# A helical minibinder against ribosome hibernation promoting factor

## The starting design and its binding site

The starting design was a 67-residue minibinder that laid its second and third helices against bacterial ribosome hibernation promoting factor. All structures and binding outcomes described here were computational estimates, and none was measured.

Target sequence: MQLAINFKQMESSDALKSYAQEKLDKLDKMLDAPGEANLVLSIEKIRHIAEVNLVSDKLRINAKEEAETMYSALDGLSDKVQAQIKKNKEKARRHLAGDKQTIKTTPELESLEK

Starting binder sequence: SFYEAFRRFMRRNPRLSIRTMNRIGRRYWERYAEREGLDEAAYSRIMNYLLDAHHNARRALRRAEAQ

Predicted complex (target, then binder):
Amino acid sequence: MQLAINFKQMESSDALKSYAQEKLDKLDKMLDAPGEANLVLSIEKIRHIAEVNLVSDKLRINAKEEAETMYSALDGLSDKVQAQIKKNKEKARRHLAGDKQTIKTTPELESLEK
Amino acid sequence: SFYEAFRRFMRRNPRLSIRTMNRIGRRYWERYAEREGLDEAAYSRIMNYLLDAHHNARRALRRAEAQ
């Protein structure tokens, strides 16, 4: 996944860059197209805030998480993005199946379920 | 101390995930914080420092094993 990281009002960290890349790379298998993510990391006192905008073809996800460590914030952020990807794919599946249903397999969706 | 105890645990367990270390670090904090008069700001600073070091150590291990 292509990842751009902005460290706002905090020093950059190679460890954090690496960890963020690892967490977001694990989402690649859930995406129908290559993902592009813009991540903003910031600290307000002890609040460690991570916010991401992810784009993959027509999929648009925005998520924000905060915690007492940046690593916890990134973990929670990754969990939220994963949940949103799953939710979006479930909605797309329902639309292709039609609200009427007996639609069998739609090749577009099933070819991406690995 | 919290710092010394948790750092020792991390060094003995260099392959544990960051998520696991966050969880365990909180447990160590709960055990030591009142006795040492530590506040949440100290927890945040120490944990971020130690988790940076842990992740870098994990990266170095993975690079060495890939060669």
């Amino acid at each position: 996944m292509q990842l751009a990281i902005n460290f706002k009002q905090m020093e950059s960290s190679d460890a954090l860059k690496s960890y963020a890349q690892e967490k977001l790379d694990k989402l690649d298998k859930m995406l129908d197209a290559p993902g592009e993510a813009n991540l903003v990391l910031s600290i307000e006192k002890i609040r460690h805030i991570a916010e991401v905008n992810l784009v993959s073809d027509k999929l648009r996800i925005n998520a924000k998480e905060e915690a007492e460590t940046m690593y916890s914030a990134l973990d929670g952020l990754s969990d939220k993005v994963q949940a949103q990807i799953k939710k979006n794919k479930e909605k797309a599946r329902r639309h292709l199946a039609g609200d009427k249903q007996t639609i069998k397999t739609t090749p577009e969706l099933e070819s991406l379920e690995k | 101390s919290f710092y010394e105890a948790f750092r020792r645990f991390m060094r003995r367990n260099p392959r544990l995930s960051i998520r696991t270390m966050n969880r365990i670090g909180r447990r160590y904090w709960e055990r030591y914080a009142e006795r040492e008069g530590l506040d949440e700001a100290a927890y945040s600073r120490i944990m971020n420092y130690l988790l940076d070091a842990h992740h870098n150590a994990r990266r170095a291990l993975r690079r060495a094993e890939a060669q």

At the centre, binder Ile18, Leu51 and Asp52 surrounded target Tyr71, while binder Asn48 hydrogen-bonded to target His48 and the Met70 backbone. On one flank, binder Arg26, Tyr43 and Ser44 met target Glu68, a loop residue. On the other, binder His55, Arg59 and Arg62 followed the target helix running through Ala15, Ser18, Tyr19 and Glu22. Below, residues belong to the binder unless assigned to the target.

## The centre and the adjoining loop

The first mutant combined N22L, N48D, L51V and R59L. Besides the central bonds of Asn48, this involved hydrogen bonds from Asn22 to target Thr69 and Ser72 and from Arg59 to target Ser18, and Leu51's packing against target Thr69 and Tyr71. Relative to the starting design, the edits made a far poorer predicted binder. It could not be placed reliably, perhaps because several polar contacts were disturbed together.

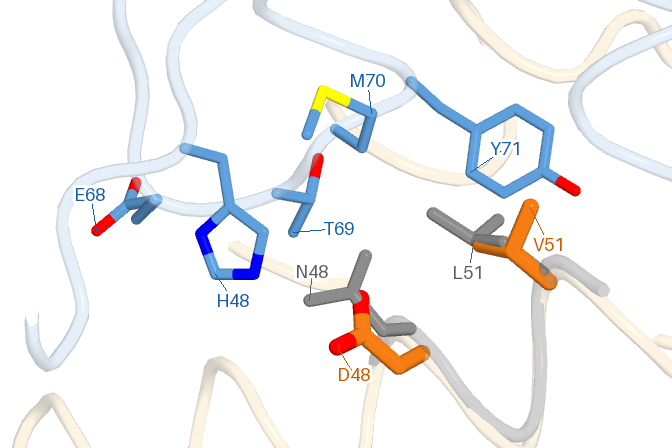
N48D and L51V overlaid on the earlier pose, with old side chains gray, new ones orange, and target His48, Glu68, Thr69, Met70 and Tyr71 blue. The close-ups each come from a single predicted structure, whose polar contacts are dashed; the discussion ignores those that don't recur across predictions.

E40K reversed the charge of Glu40, which lay near the likewise negative target Glu68. As a result, predicted affinity held, and the starting design remained the current lead. Lys40 formed a salt bridge with target Glu68 and touched target Ile46, but Asn48 and Leu51 lost some packing, possibly cancelling the gain.

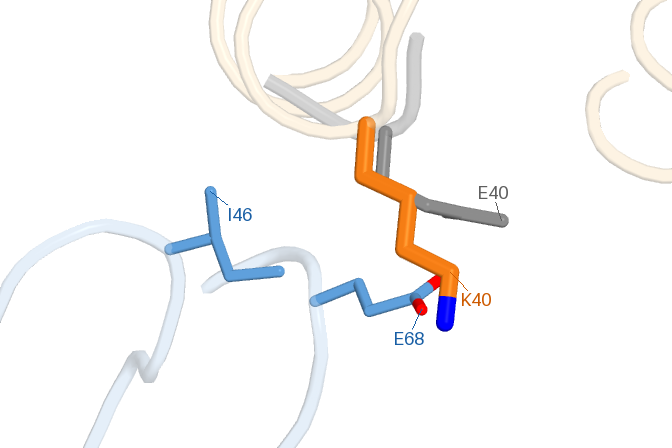
E40K beside target Ile46 and Glu68.

N22E and S44N altered the hydrogen-bonding Asn22 together with Ser44, which touched target Ile46 and bonded to the target Glu68 backbone. This mutant behaved computationally as a compromised binder. No dependable pose emerged; either added negative charge near an acidic surface or crowding at position 44 could have contributed.

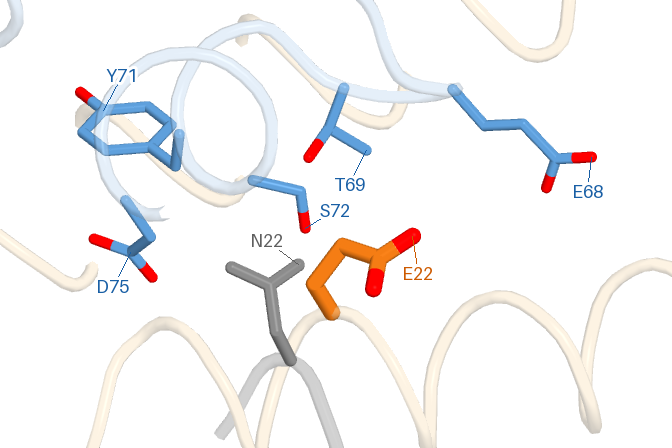
N22E near target Glu68, Thr69, Tyr71, Ser72 and Asp75.

I18W, R26Y, D52E and H55K came next. Ile18 had rested on target Tyr19 and Tyr71, Arg26 had paired with target Glu68, Asp52 had bonded to target Tyr71, and His55 had engaged target Ala15, Ser18 and Tyr19. The mutant was expected to bind much more weakly than the current lead. Its placement was uncertain, and no single edit could be blamed.

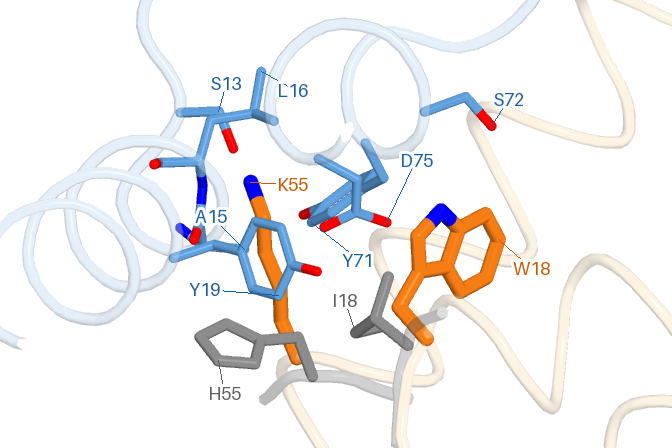
H55K and I18W overlaid on the earlier pose, near target Ala15, Tyr19 and Tyr71.

N22S shortened the helix 2 asparagine that bonded to target Thr69 and Ser72. What followed was enhanced predicted binding, and this mutant became the current lead. Ser22 only grazed target Ser72, while target His48 gained a hydrogen bond from Ser44 and lost its packing with Asn48. The asparagine's bonds were apparently dispensable, and a smaller residue may have let the helices settle more comfortably.

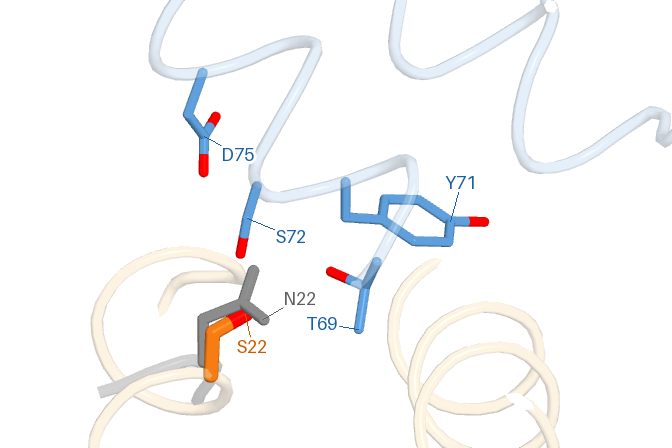
N22S near target Thr69, Tyr71, Ser72 and Asp75.

R19K, Y43M, N48K and R58E spanned the interface. Alongside the central Asn48, Arg19 had touched target Asp75 and paired with target Asp79, Tyr43 had leaned on target Glu68, and Arg58 had brushed target Glu22. Once these edits were introduced, the design became a far weaker predicted binder. It lacked a credible pose, plausibly in part because lysine cannot both donate and accept hydrogen bonds as asparagine does.

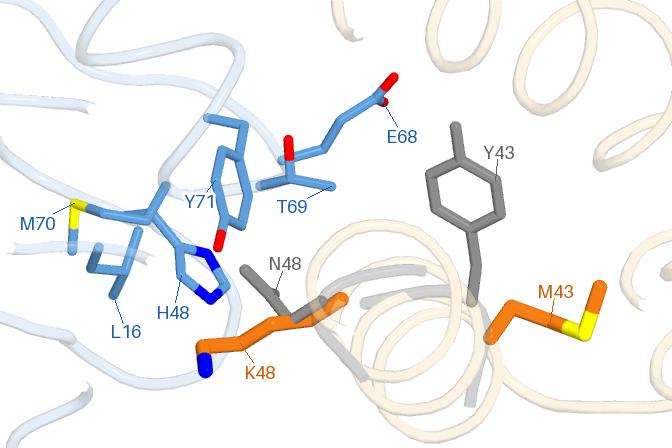
N48K and Y43M overlaid on the earlier pose, near target His48, Glu68, Thr69, Met70 and Tyr71.

## The rim and the scaffold behind it

A41G removed the methyl group of Ala41, which lightly touched target Ile46. Relative to the current lead, it made an equivalent predicted binder and was not retained. Gly41 kept the same marginal contact, suggesting that the methyl contributed little.

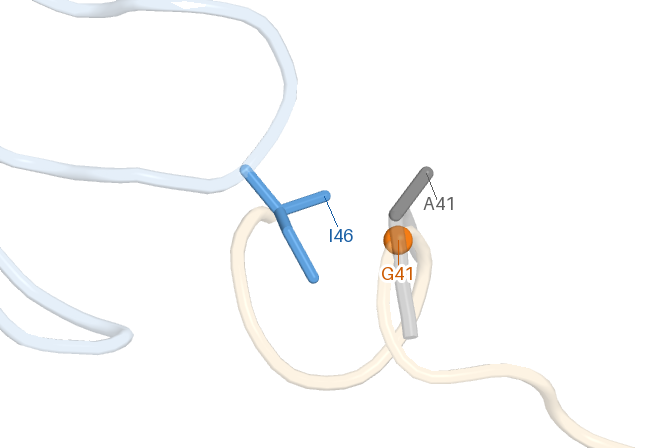
A41G beside target Ile46.

A41G was then paired with W29F, at a helix 2 position with no persistent target contact. Predicted affinity increased, and both edits entered the current lead. Phe29 likewise stayed off the target, while Asn48 regained packing against target His48 and Ser44 lost its bond there. Since A41G alone had been neutral, the smaller aromatic ring probably helped, alone or with the glycine, perhaps by adjusting helix packing.

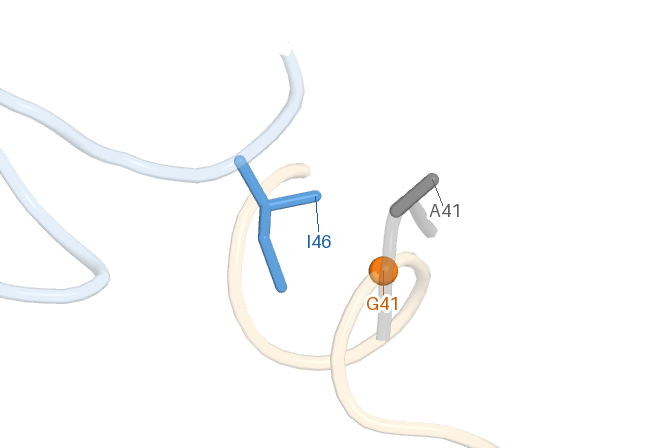
A41G in the double mutant, beside target Ile46.

R26Y replaced the arginine that formed a salt bridge with target Glu68. The mutant behaved as a severely compromised binder in the predictions. Tyr26 lay against that glutamate without complementing its charge, and Ser44 lost its hold on target Ile46 and the Glu68 backbone. Arginine may therefore have helped to position the whole flank.

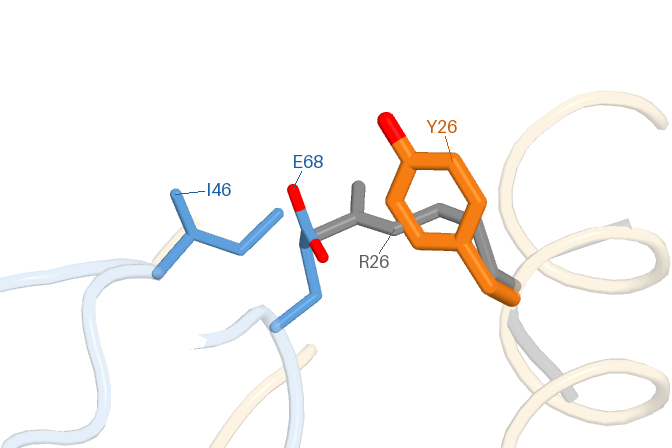
R26Y near target Ile46 and Glu68, with the old binder overlaid on the new pose.

M10L and T20E changed residues in helices 1 and 2, neither in regular contact with the target. The mutant was expected to bind far more weakly than the current lead. The new residues also stayed clear of the target, so the contacts did not explain the loss.

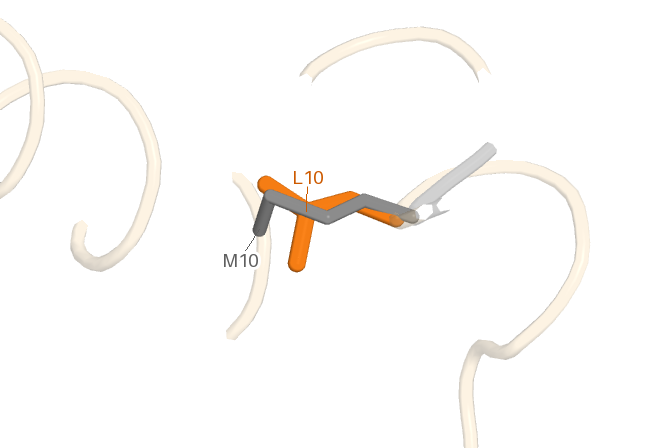
M10L, with no target residue near enough to draw.

M10L returned with M21A, Y32R and R63A, all at positions without lasting target contacts. The predicted consequence was enhanced binding, and all four joined the current lead. None of the new side chains engaged the target, suggesting an indirect effect through the binder's fold that could not be assigned to one edit.

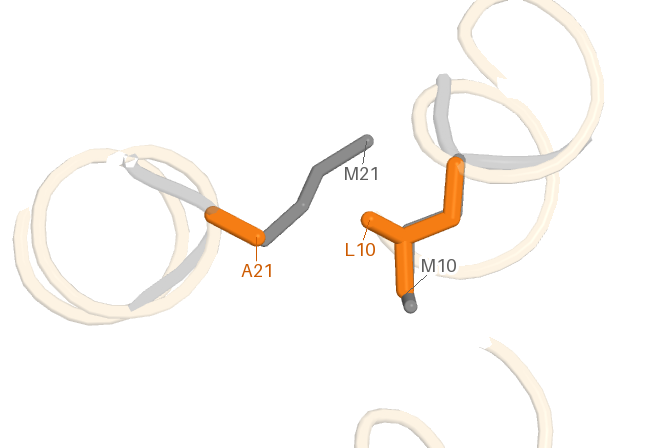
M10L and M21A, with no target residue near enough to draw.

## The third helix and its neighbours

L51Q and R58K altered Leu51, which rested on target Tyr71, and Arg58, which by now formed a salt bridge with target Glu22. With these edits, the design became a much weaker modelled binder. No reliable pose was found. Because lysine preserved the charge, a polar amide at the hydrophobic centre seemed the likelier cause, although it was not tested alone.

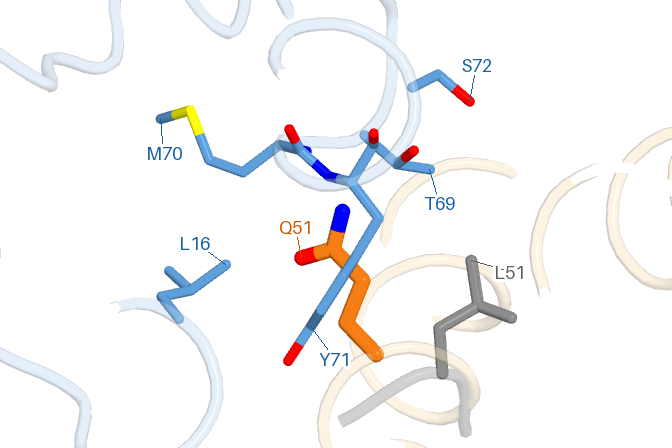
L51Q overlaid on the earlier pose, near target Leu16, Thr69, Met70 and Tyr71.

M47F, H55K, R58N and R59V ran along helix 3. Met47 had grazed target Thr69, His55 had packed and hydrogen-bonded along the target helix, Arg58 had paired with target Glu22, and Arg59 had bonded to target Ser18. Relative to the current lead, the edits made a far poorer predicted binder. Its position was unresolved, plausibly because much of the grip on that helix was replaced at once.

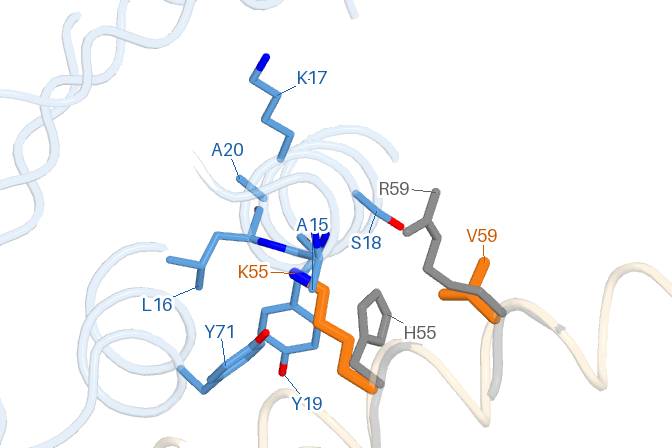
H55K and R59V overlaid on the earlier pose, near target Ala15, Ser18 and Tyr19.

A21M and A63R restored the original residues at two positions that made no stable target contact. As a result, computed affinity fell sharply. Neither engaged the target, yet Tyr43 lost its packing with target Glu68, Ser44 its packing with target Ile46, and Arg58 its bridge to target Glu22. One or both alanines apparently supported the interface from a distance.

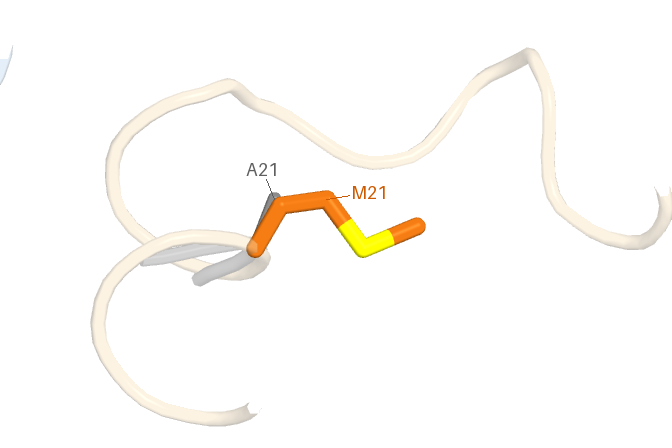
A21M, with no target residue near enough to draw.

R26K exchanged the arginine paired with target Glu68 for another positive residue. This mutant behaved computationally as a heavily compromised binder. Lys26 kept the salt bridge, but Arg19 switched its own from target Asp79 to target Asp75, and Ser22 bonded to target Thr69. Together with R26Y, this suggested that charge was insufficient and that arginine's reach and flat guanidinium group mattered.

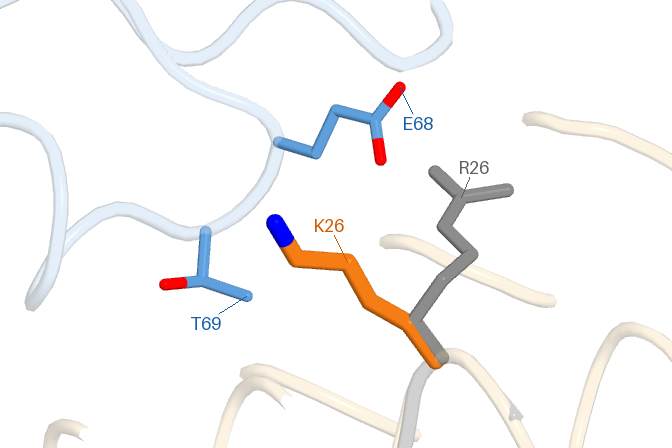
R26K near target Glu68 and Thr69, with the old binder overlaid on the new pose.

E40L and L51M replaced the glutamate near target Glu68 and the leucine against target Tyr71. The mutant was expected to bind more weakly than the current lead. Leu40 packed against target Ile46 and Glu68, Met51 still met target Tyr71, and Met47 settled onto target Thr69. However, Ser44 and Asn48 lost packing with target Ile46 and His48, respectively, which may have outweighed the additions.

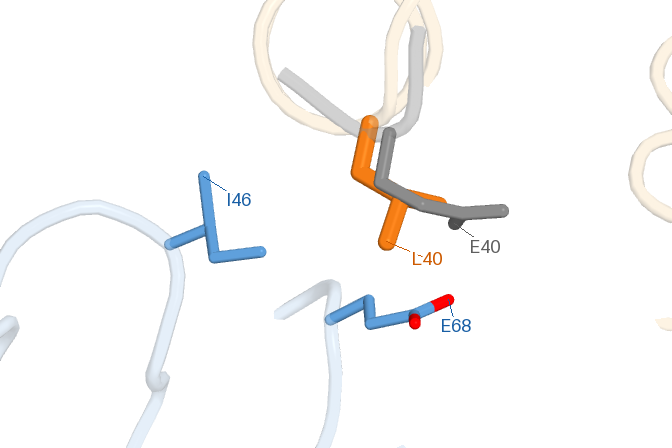
E40L beside target Ile46 and Glu68.

R59A truncated the arginine that packed against and hydrogen-bonded to target Ser18. What followed was a large impairment of predicted binding. Ala59 no longer reached the target, and Asn48 lost packing with target His48. His55 gained packing against target Ser18, but apparently could not make up for the long polar side chain.

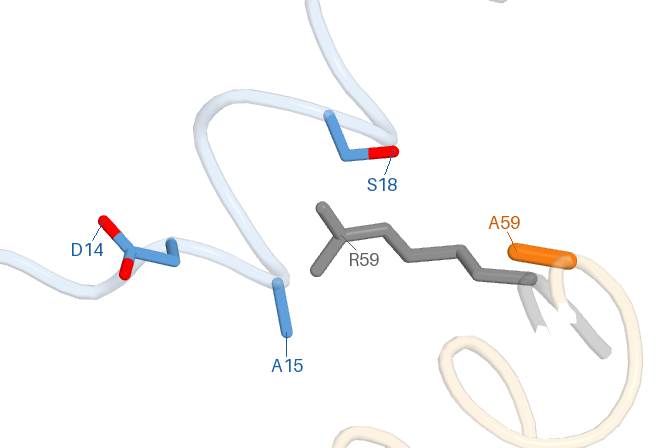
R59A near target Asp14, Ala15 and Ser18.

## The interface as a whole

The best design carried M10L, M21A, N22S, W29F, Y32R, A41G and R63A. It was predicted to bind far better than the starting design, with a confidently modelled interface.

Best binder sequence: SFYEAFRRFLRRNPRLSIRTASRIGRRYFERRAEREGLDEGAYSRIMNYLLDAHHNARRALRAAEAQ

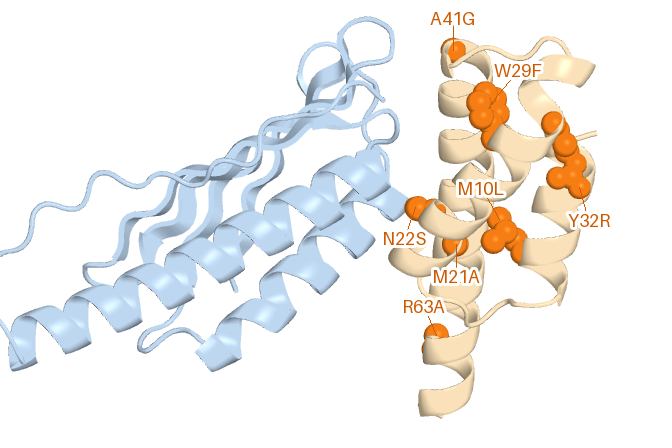
The whole final complex, with the target pale blue, the binder pale orange, and side chains that differ from the start as orange spheres.

The predictions favored hydrophobic Ile18 and Leu51 against target Tyr71, surrounded by hydrogen bonds from Ser44, Asn48, Asp52 and His55, although these positions were only edited in combination. Arginines at 19, 26, 58 and 62 complemented target Asp79, Glu68 and Glu22. Single edits gave the clearest preferences: arginine at 26 for target Glu68, arginine over alanine at 59 for target Ser18, and serine over asparagine at 22.

The predictions argued against lysine or tyrosine at 26 and, less conclusively, against a charged residue at 48 or a polar one at 51. Relieving the like-charge pairing at 40 brought no computed benefit. Apart from the small serine at 22, the favored route was to preserve the contacting face and adjust the scaffold behind it, with phenylalanine at 29 alongside Gly41, and alanine at one or both of 21 and 63.